# Replacements in a minibinder against a Thorarchaeota macroglobulin domain-containing protein

The target is a macroglobulin domain-containing protein from a Thorarchaeota archaeon, possibly a single domain of it.

Target sequence: MYEESYLKSELAPGSNSKKMFVDALDVVTSYKDKQQHLKLAVSVSDLAGYPVFETGVELVIDSPDGTKFSLKGETDPFGIAYFELKNIRRGRWEVVVFNVDHPDYKCATAEGCKSWSIKYV

Starting binder: MEELIKELKERLKKELSKLSKKNTEENVDYLLRQAFKIVRKSAIEIAFAMSQIKDPKEKEEFAKNKVLEALEEVKQ

This is the structural model for those sequences.
Amino acid sequence: MYEESYLKSELAPGSNSKKMFVDALDVVTSYKDKQQHLKLAVSVSDLAGYPVFETGVELVIDSPDGTKFSLKGETDPFGIAYFELKNIRRGRWEVVVFNVDHPDYKCATAEGCKSWSIKYV
Amino acid sequence: MEELIKELKERLKKELSKLSKKNTEENVDYLLRQAFKIVRKSAIEIAFAMSQIKDPKEKEEFAKNKVLEALEEVKQ
Repeated sequence: MYEESYLKSELAPGSNSKKMFVDALDVVTSYKDKQQHLKLAVSVSDLAGYPVFETGVELVIDSPDGTKFSLKGETDPFGIAYFELKNIRRGRWEVVVFNVDHPDYKCATAEGCKSWSIKYV
Repeated sequence: MEELIKELKERLKKELSKLSKKNTEENVDYLLRQAFKIVRKSAIEIAFAMSQIKDPKEKEEFAKNKVLEALEEVKQ
């Protein structure tokens, strides 16, 4: 019994899935209570320009002292995942969007969900 | 979020049909996309404000009001 061709099209998750991409990575410093903070926003859109809600976003942060760590969040109804680092040290901060994941969307291209920024604090 | 977009499209459709019948669906989509683009220009500010709201109903109302404000800006 041969059913491979028809069932593959129906059983292939993502064959008809929507496409998304990271359309912005915003990194802003703020000064409050004698401390520096780093505020980050990752914006995720579909190809039509609408926000993609409930998208998992993982950042990898490279701190001035050479340590790396990750932050995980989800996009809000505007397709924006917000992150904040409080009381940061001065120096060179590198922010990389490491992973973007949604059950109903796939990245339009591998590069379309990649973004990075360097901020000197 | 699909329900919010649907509600906003229906509202715009009613307003635009009073002015012109041609390309109403395309014009609704264009205006709504531009409104989201305007809101997202202030990504840090908007996302921070959204993160401070705990009540899901208030989050939805905040999102709707921000898009409506942006729509008024786009119409100008």

Nothing here is measured experimentally; all structures and binding effects are computational predictions.

## 1. M1->D and R40->Q

Binder M1 rests on target F53 and P77. Binder R40, in helix 2, forms a salt bridge with target D23, lies against P51, and hydrogen-bonds to S45 and the backbones of V44 and F78.

Note on this pair: it greatly weakens predicted affinity for the target. Binder D1 keeps only target F53, and Q40 only the bond to the target's F78 backbone. Neutral glutamine cannot replace the salt bridge, a likely cost, though M1->D may contribute. The starting design remains the running best.

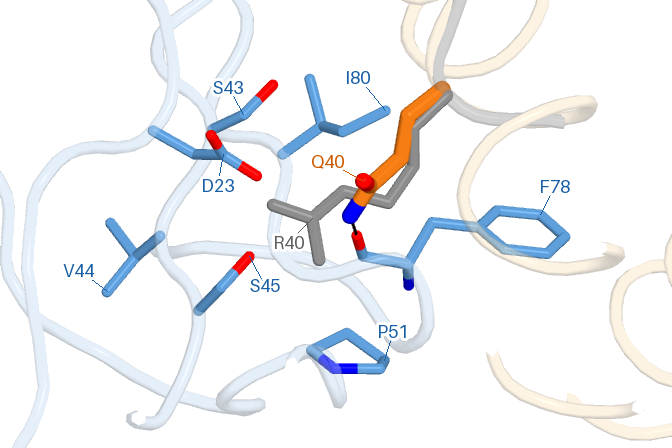
R40->Q beside target D23, S43, V44, S45, P51, F78 and I80, with the old side chain gray, the new one orange and target residues blue. The close-ups each come from a single predicted structure, whose polar contacts are dashed; the description keeps to bonds found in a majority of the models.

## 2. F48->Y and S51->Y

In binder helix 3, F48 leans on target Y82, which binder S51 only grazes.

My guess from the modelling is that this pair weakens binding severely. The mutant cannot be placed reliably on the target, so there are no new contacts to read. The tyrosines may crowd target Y82, but their effects cannot be separated. Neither is kept.

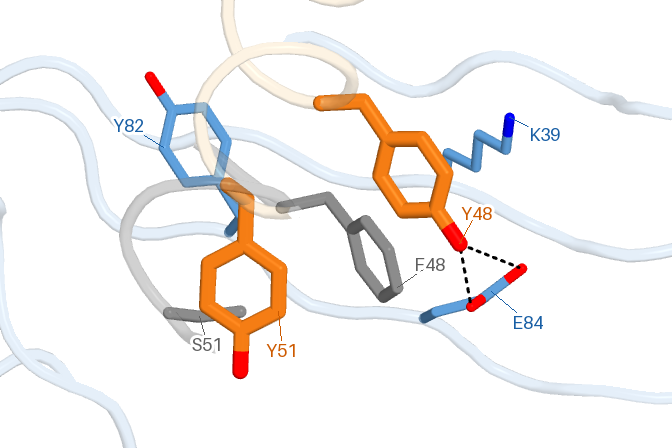
F48->Y and S51->Y with target K39, Y82 and E84.

## 3. T24->S

Binder T24 sits in a loop and has no lasting contact with the target.

The annotation for T24->S reads: probably a better binder, by prediction. Serine keeps the hydroxyl, drops a methyl group and likewise stays clear of the target, so contacts do not explain the gain. This mutant becomes the running best.

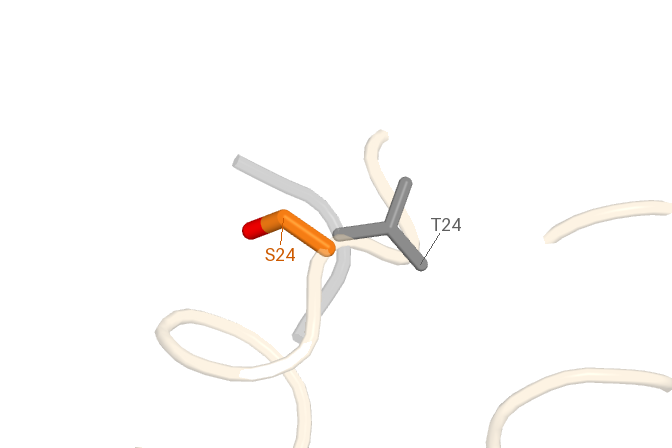
T24->S, with no target residue close enough to draw.

## 4. R40->H, F48->L and S51->A

Binder R40 ties into target D23, S45 and nearby backbone. Binder F48 rests against target Y82, and binder S51 brushes it.

The thing to know about this set is that it sharply weakens the modelled interaction. Binder H40 hydrogen-bonds to target D23 and the F78 backbone and touches S43 and I80, but makes no salt bridge. Binder L48 meets target K39 and Y82, while A51 has no steady partner. A short, mostly neutral histidine plausibly substitutes poorly for arginine, although the other replacements could share the blame. All are dropped.

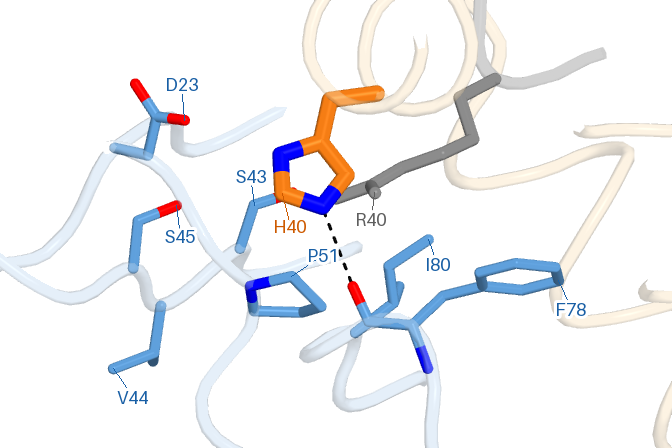
R40->H with target D23, S43, V44, S45, P51, F78 and I80.

## 5. R33->D and R40->V

Both arginines belong to binder helix 2. R33 lies against target Y50, and R40 pairs with target D23 amid its hydrogen bonds.

For this mutant, the predicted strength of binding shrinks drastically, and no trustworthy bound arrangement emerges. Valine can supply none of the side-chain bonds of R40, and aspartate reverses the charge at position 33, so either could be responsible. The running best stands.

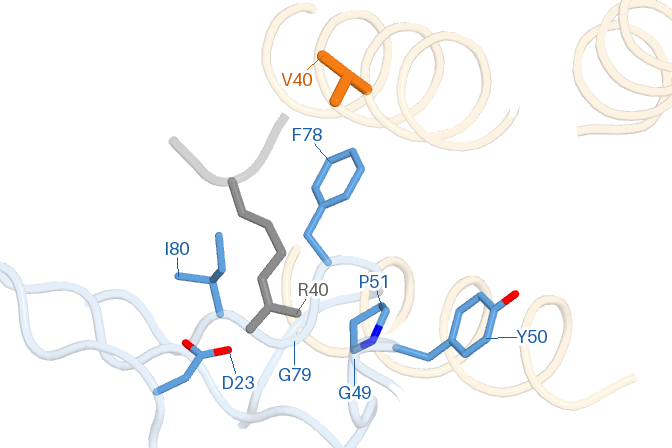
R40->V, laid onto the earlier design's pose, with target D23, G49, Y50, P51, F78, G79 and I80.

## 6. A47->G and A63->V

Binder A47, in helix 3, touches target I80 and Y82. Binder A63, in helix 4, touches the target loop residues P77 and F78.

Computed binding to the target under this pair is improved. V63 keeps the same partners with a larger nonpolar side chain, while G47 only skims target D76, I80 and Y82. Binder R33, R40 and A43 gain contact with target A48, F78 and I80, respectively, and R40 loses its bond to target S45.

Valine may fill the space by the loop better, and glycine may let helix 3 settle closer, but neither is tested alone. Both join the running best.

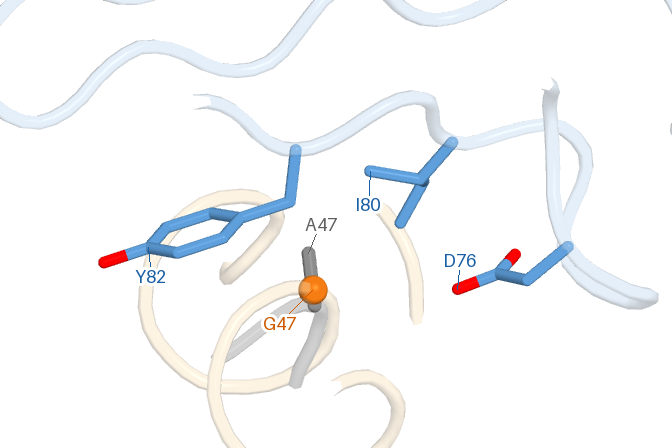
A47->G with target D76, I80 and Y82.

## 7. K22->E

Binder K22 is a loop residue without a steady partner on the target.

Note on K22->E: it leaves predicted affinity about as is. Glutamate finds no partner either, so the charge reversal probably lies too far from the interface to matter. It is not carried forward.

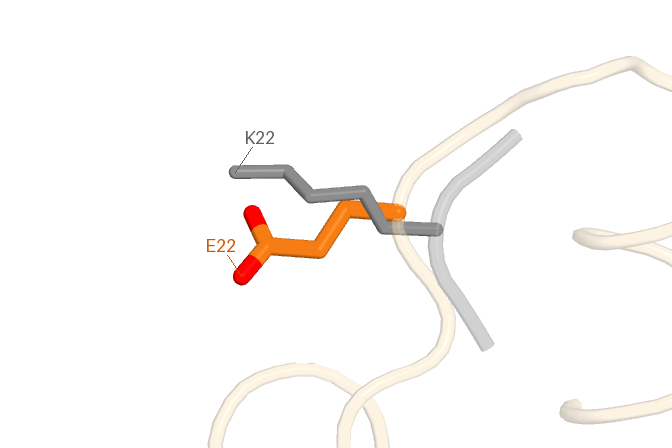
K22->E, with no target residue within drawing range.

## 8. L32->K

Binder L32, in helix 2, sits against target Y50.

My guess, going by the prediction, is that L32->K weakens binding greatly. The mutant has no dependable placement on the target. Leucine belongs to a nonpolar group, with binder I5 and F36, around that tyrosine, and burying a charge there is probably costly. With no accompanying replacement, the loss can be assigned to this position. Leucine stays.

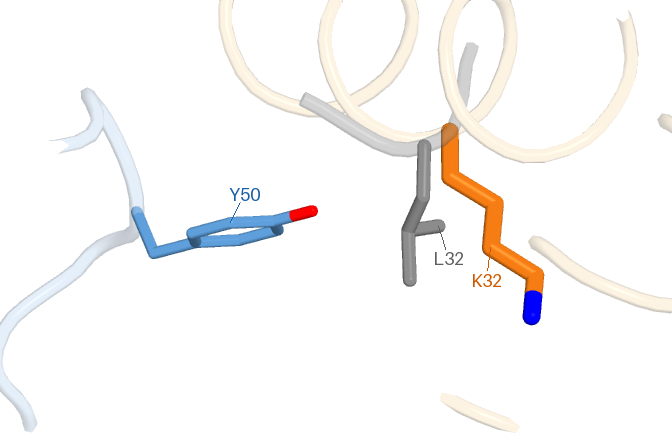
L32->K with target Y50.

## 9. A35->G

Binder A35 lies in helix 2 and makes no sustained target contact.

I annotate A35->G as probably a neutral change in computed binding. Glycine also stays off the target, and binder R40 stops resting against target F78, apparently at little cost. Glycine often destabilizes helices, but no clear penalty shows here. The running best keeps alanine.

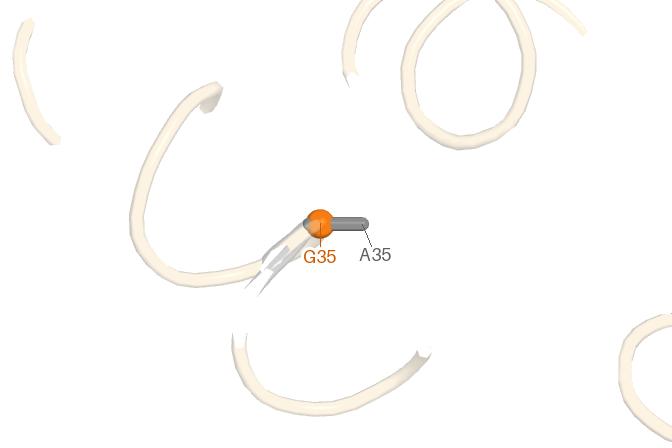
A35->G, with no target residue near enough to show.

## 10. I38->L and E60->Q

Neither binder I38, in helix 2, nor E60, in helix 4, engages the target consistently.

The thing to know about this pair is that it leaves the predicted strength of the interaction essentially alone. The new side chains remain uninvolved, while binder R40 trades a backbone hydrogen bond from target V44 to G49, perhaps an even exchange. The running best is unchanged.

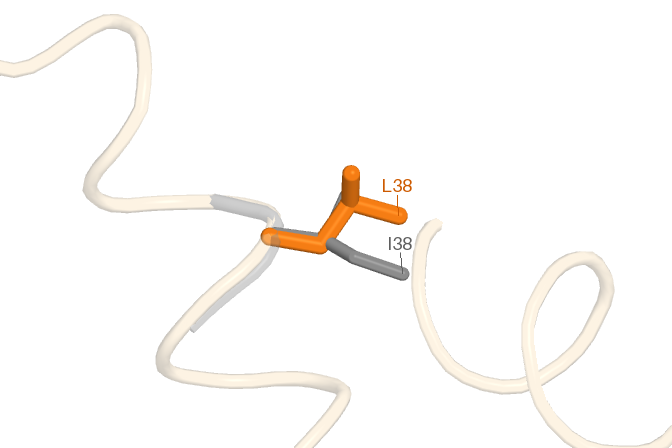
I38->L, with no target residue close enough to draw.

## 11. I38->L

Binder I38, which has no regular target partner, is now replaced by itself.

For the I38->L mutant, the expected strength of binding persists. Leucine adds no target contact, and exchanging these similarly sized nonpolar residues probably disturbs the helix little. The mutant is not adopted.

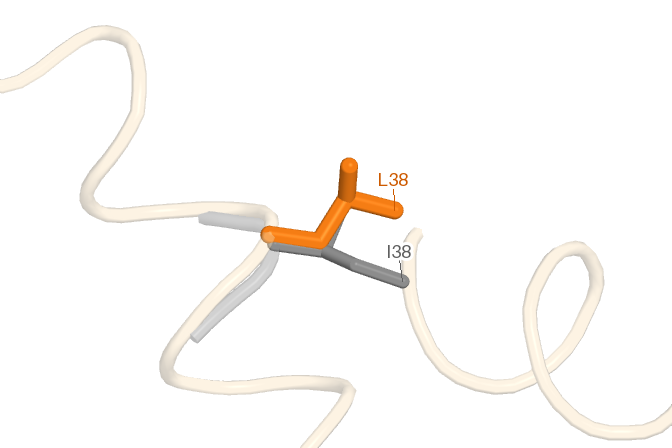
I38->L alone, with no target residue in drawing range.

## 12. L19->E, S20->G and I38->L

Binder L19 ends helix 1, S20 follows in the loop, and I38 sits in helix 2. None holds a contact with the target.

Predicted binding under these replacements is improved. The new residues also stay off the interface. Binder R40 moves its backbone bond from target V44 to G49 and no longer lies against P51 or F78, which does not explain the gain.

Since I38->L alone is neutral, L19->E, S20->G or the combination probably matters, perhaps by easing the turn out of helix 1. All three enter the running best.

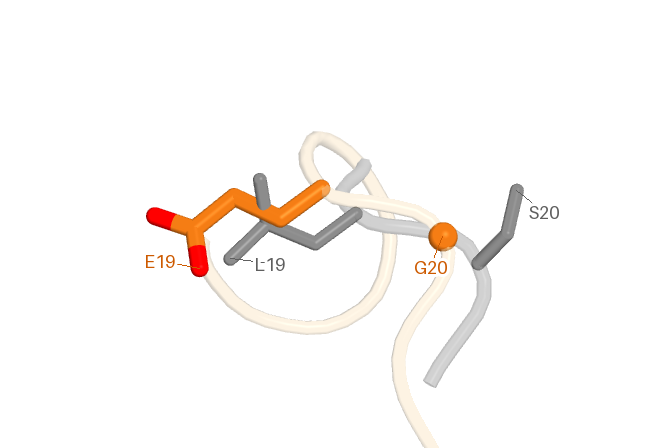
L19->E and S20->G, with no target residue near enough to show.

## 13. R33->E

Binder R33 now lies against target A48 and Y50 and hydrogen-bonds to the A48 backbone.

Note on R33->E: it weakens modelled affinity for the target. E33 touches target A48 and G49 but loses Y50 and the backbone bond. Binder D29 also lets go of target Y50, hydrogen bond included, and binder M1 loses target P51. A negative charge one helical turn from D29 may repel it and unsettle the grip on the tyrosine. Arginine is retained.

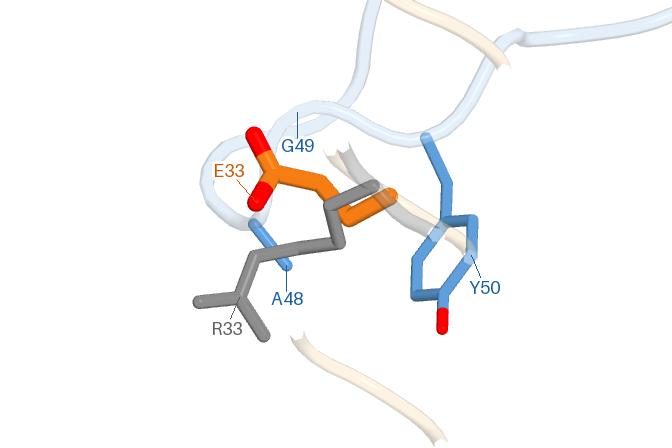
R33->E with target A48, G49 and Y50.

## 14. E2->R, R33->Y and F62->Y

Binder E2, in helix 1, forms a salt bridge with target K18. Binder R33 engages target A48 and Y50, and binder F62, in helix 4, rests on target F78.

My guess from the computation is that this set weakens binding by a wide margin. R2 loses the salt bridge, Y33 touches target G49 and Y50 without the A48 bond, and Y62 still meets target F78. Binder V67 gains target F78, but binder D29 and M1 lose target Y50 and P51, respectively.

A positive charge facing lysine and a looser hold on Y50 are plausible causes, though no replacement is isolated. None is kept.

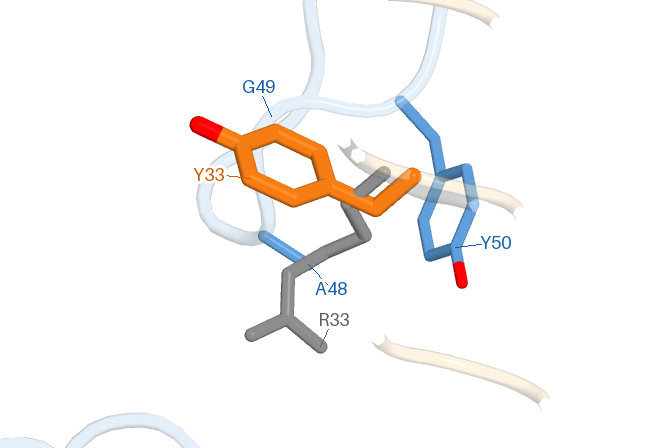
R33->Y with target A48, G49 and Y50.

## 15. R33->Q

In the running best, binder R33 still contacts target Y50 and A48 and bonds to the latter's backbone.

The annotation for R33->Q reads: probably neutral for predicted binding. Glutamine touches both residues without that bond, and binder R40 loses its bond to the target's F78 backbone. Positive charge therefore seems dispensable at position 33. Unlike glutamate, glutamine leaves binder D29 on target Y50, which may explain the difference. The running best stays as it is.

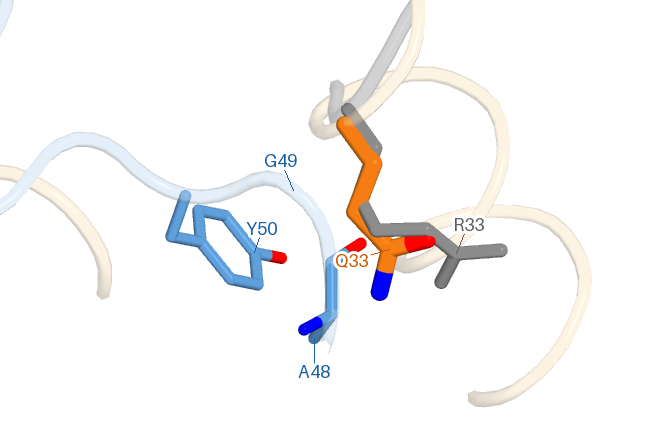
R33->Q with target A48, G49 and Y50.

## 16. A43->H and F48->I

In binder helix 3, A43 and F48 rest on the target strand residues I80 and Y82, respectively.

The thing to know about this pair is that it greatly weakens the computed interaction. H43 hydrogen-bonds to target D26 and touches D26, S43 and I80, while I48 meets target K39 and Y82. Binder R40 rearranges, gaining target S43, P51 and the V44 backbone but losing I80 and the G49 backbone.

The added contacts do not account for the loss. Histidine may crowd R40, or isoleucine may be a poor substitute for an aromatic ring against target Y82. Both are discarded.

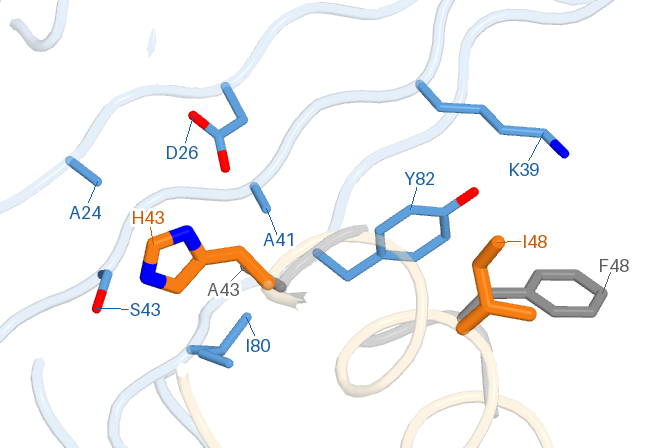
A43->H and F48->I with target A24, D26, K39, A41, S43, I80 and Y82.

## The final design and what this target wants

The overall best is mutant 12, which carries L19->E, S20->G, T24->S, I38->L, A47->G and A63->V. It is predicted to bind far better than the start, and its interface is modelled with confidence.

Final binder: MEELIKELKERLKKELSKEGKKNSEENVDYLLRQAFKLVRKSAIEIGFAMSQIKDPKEKEEFVKNKVLEALEEVKQ

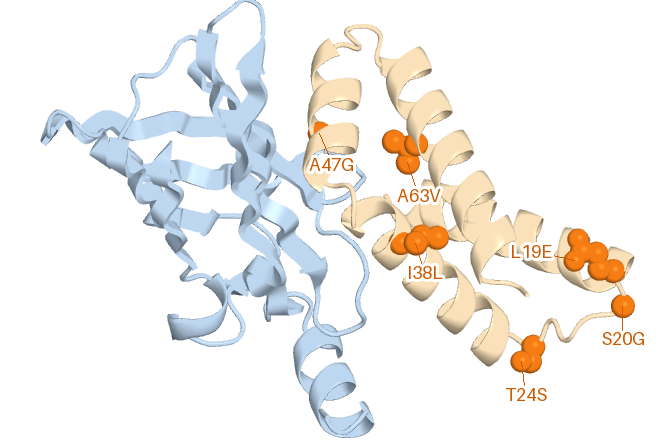
The whole final complex, with the target pale blue, the binder pale orange and side chains that differ from the start as orange spheres.

The predictions favor nonpolar cover for the target's aromatic loop residues Y50 and F78. Binder I5, L32 and F36 surround Y50, with a hydrogen bond from D29. Binder F36, V39, I46, M50, F62 and V63 gather around F78, and valine at 63 is favored together with glycine at 47. Binder I44 and F48 extend the nonpolar surface over the target's strands.

Among polar positions, the predictions favor keeping binder R40 opposite target D23 and binder E2 opposite target K18, with arginine or glutamine at 33. Every mutant that changes binder E2, R40, A43 or F48 fares far worse, though always alongside other replacements, so their individual importance is inferred. Away from the interface, changes in and beside the loop between helices 1 and 2 can help, for reasons the contacts do not reveal.

The predictions argue most directly against lysine at binder position 32 and glutamate at 33. More tentatively, they disfavor losing arginine at 40, reversing the charge at 2, adding bulk at 43 or 51, and replacing phenylalanine at 48.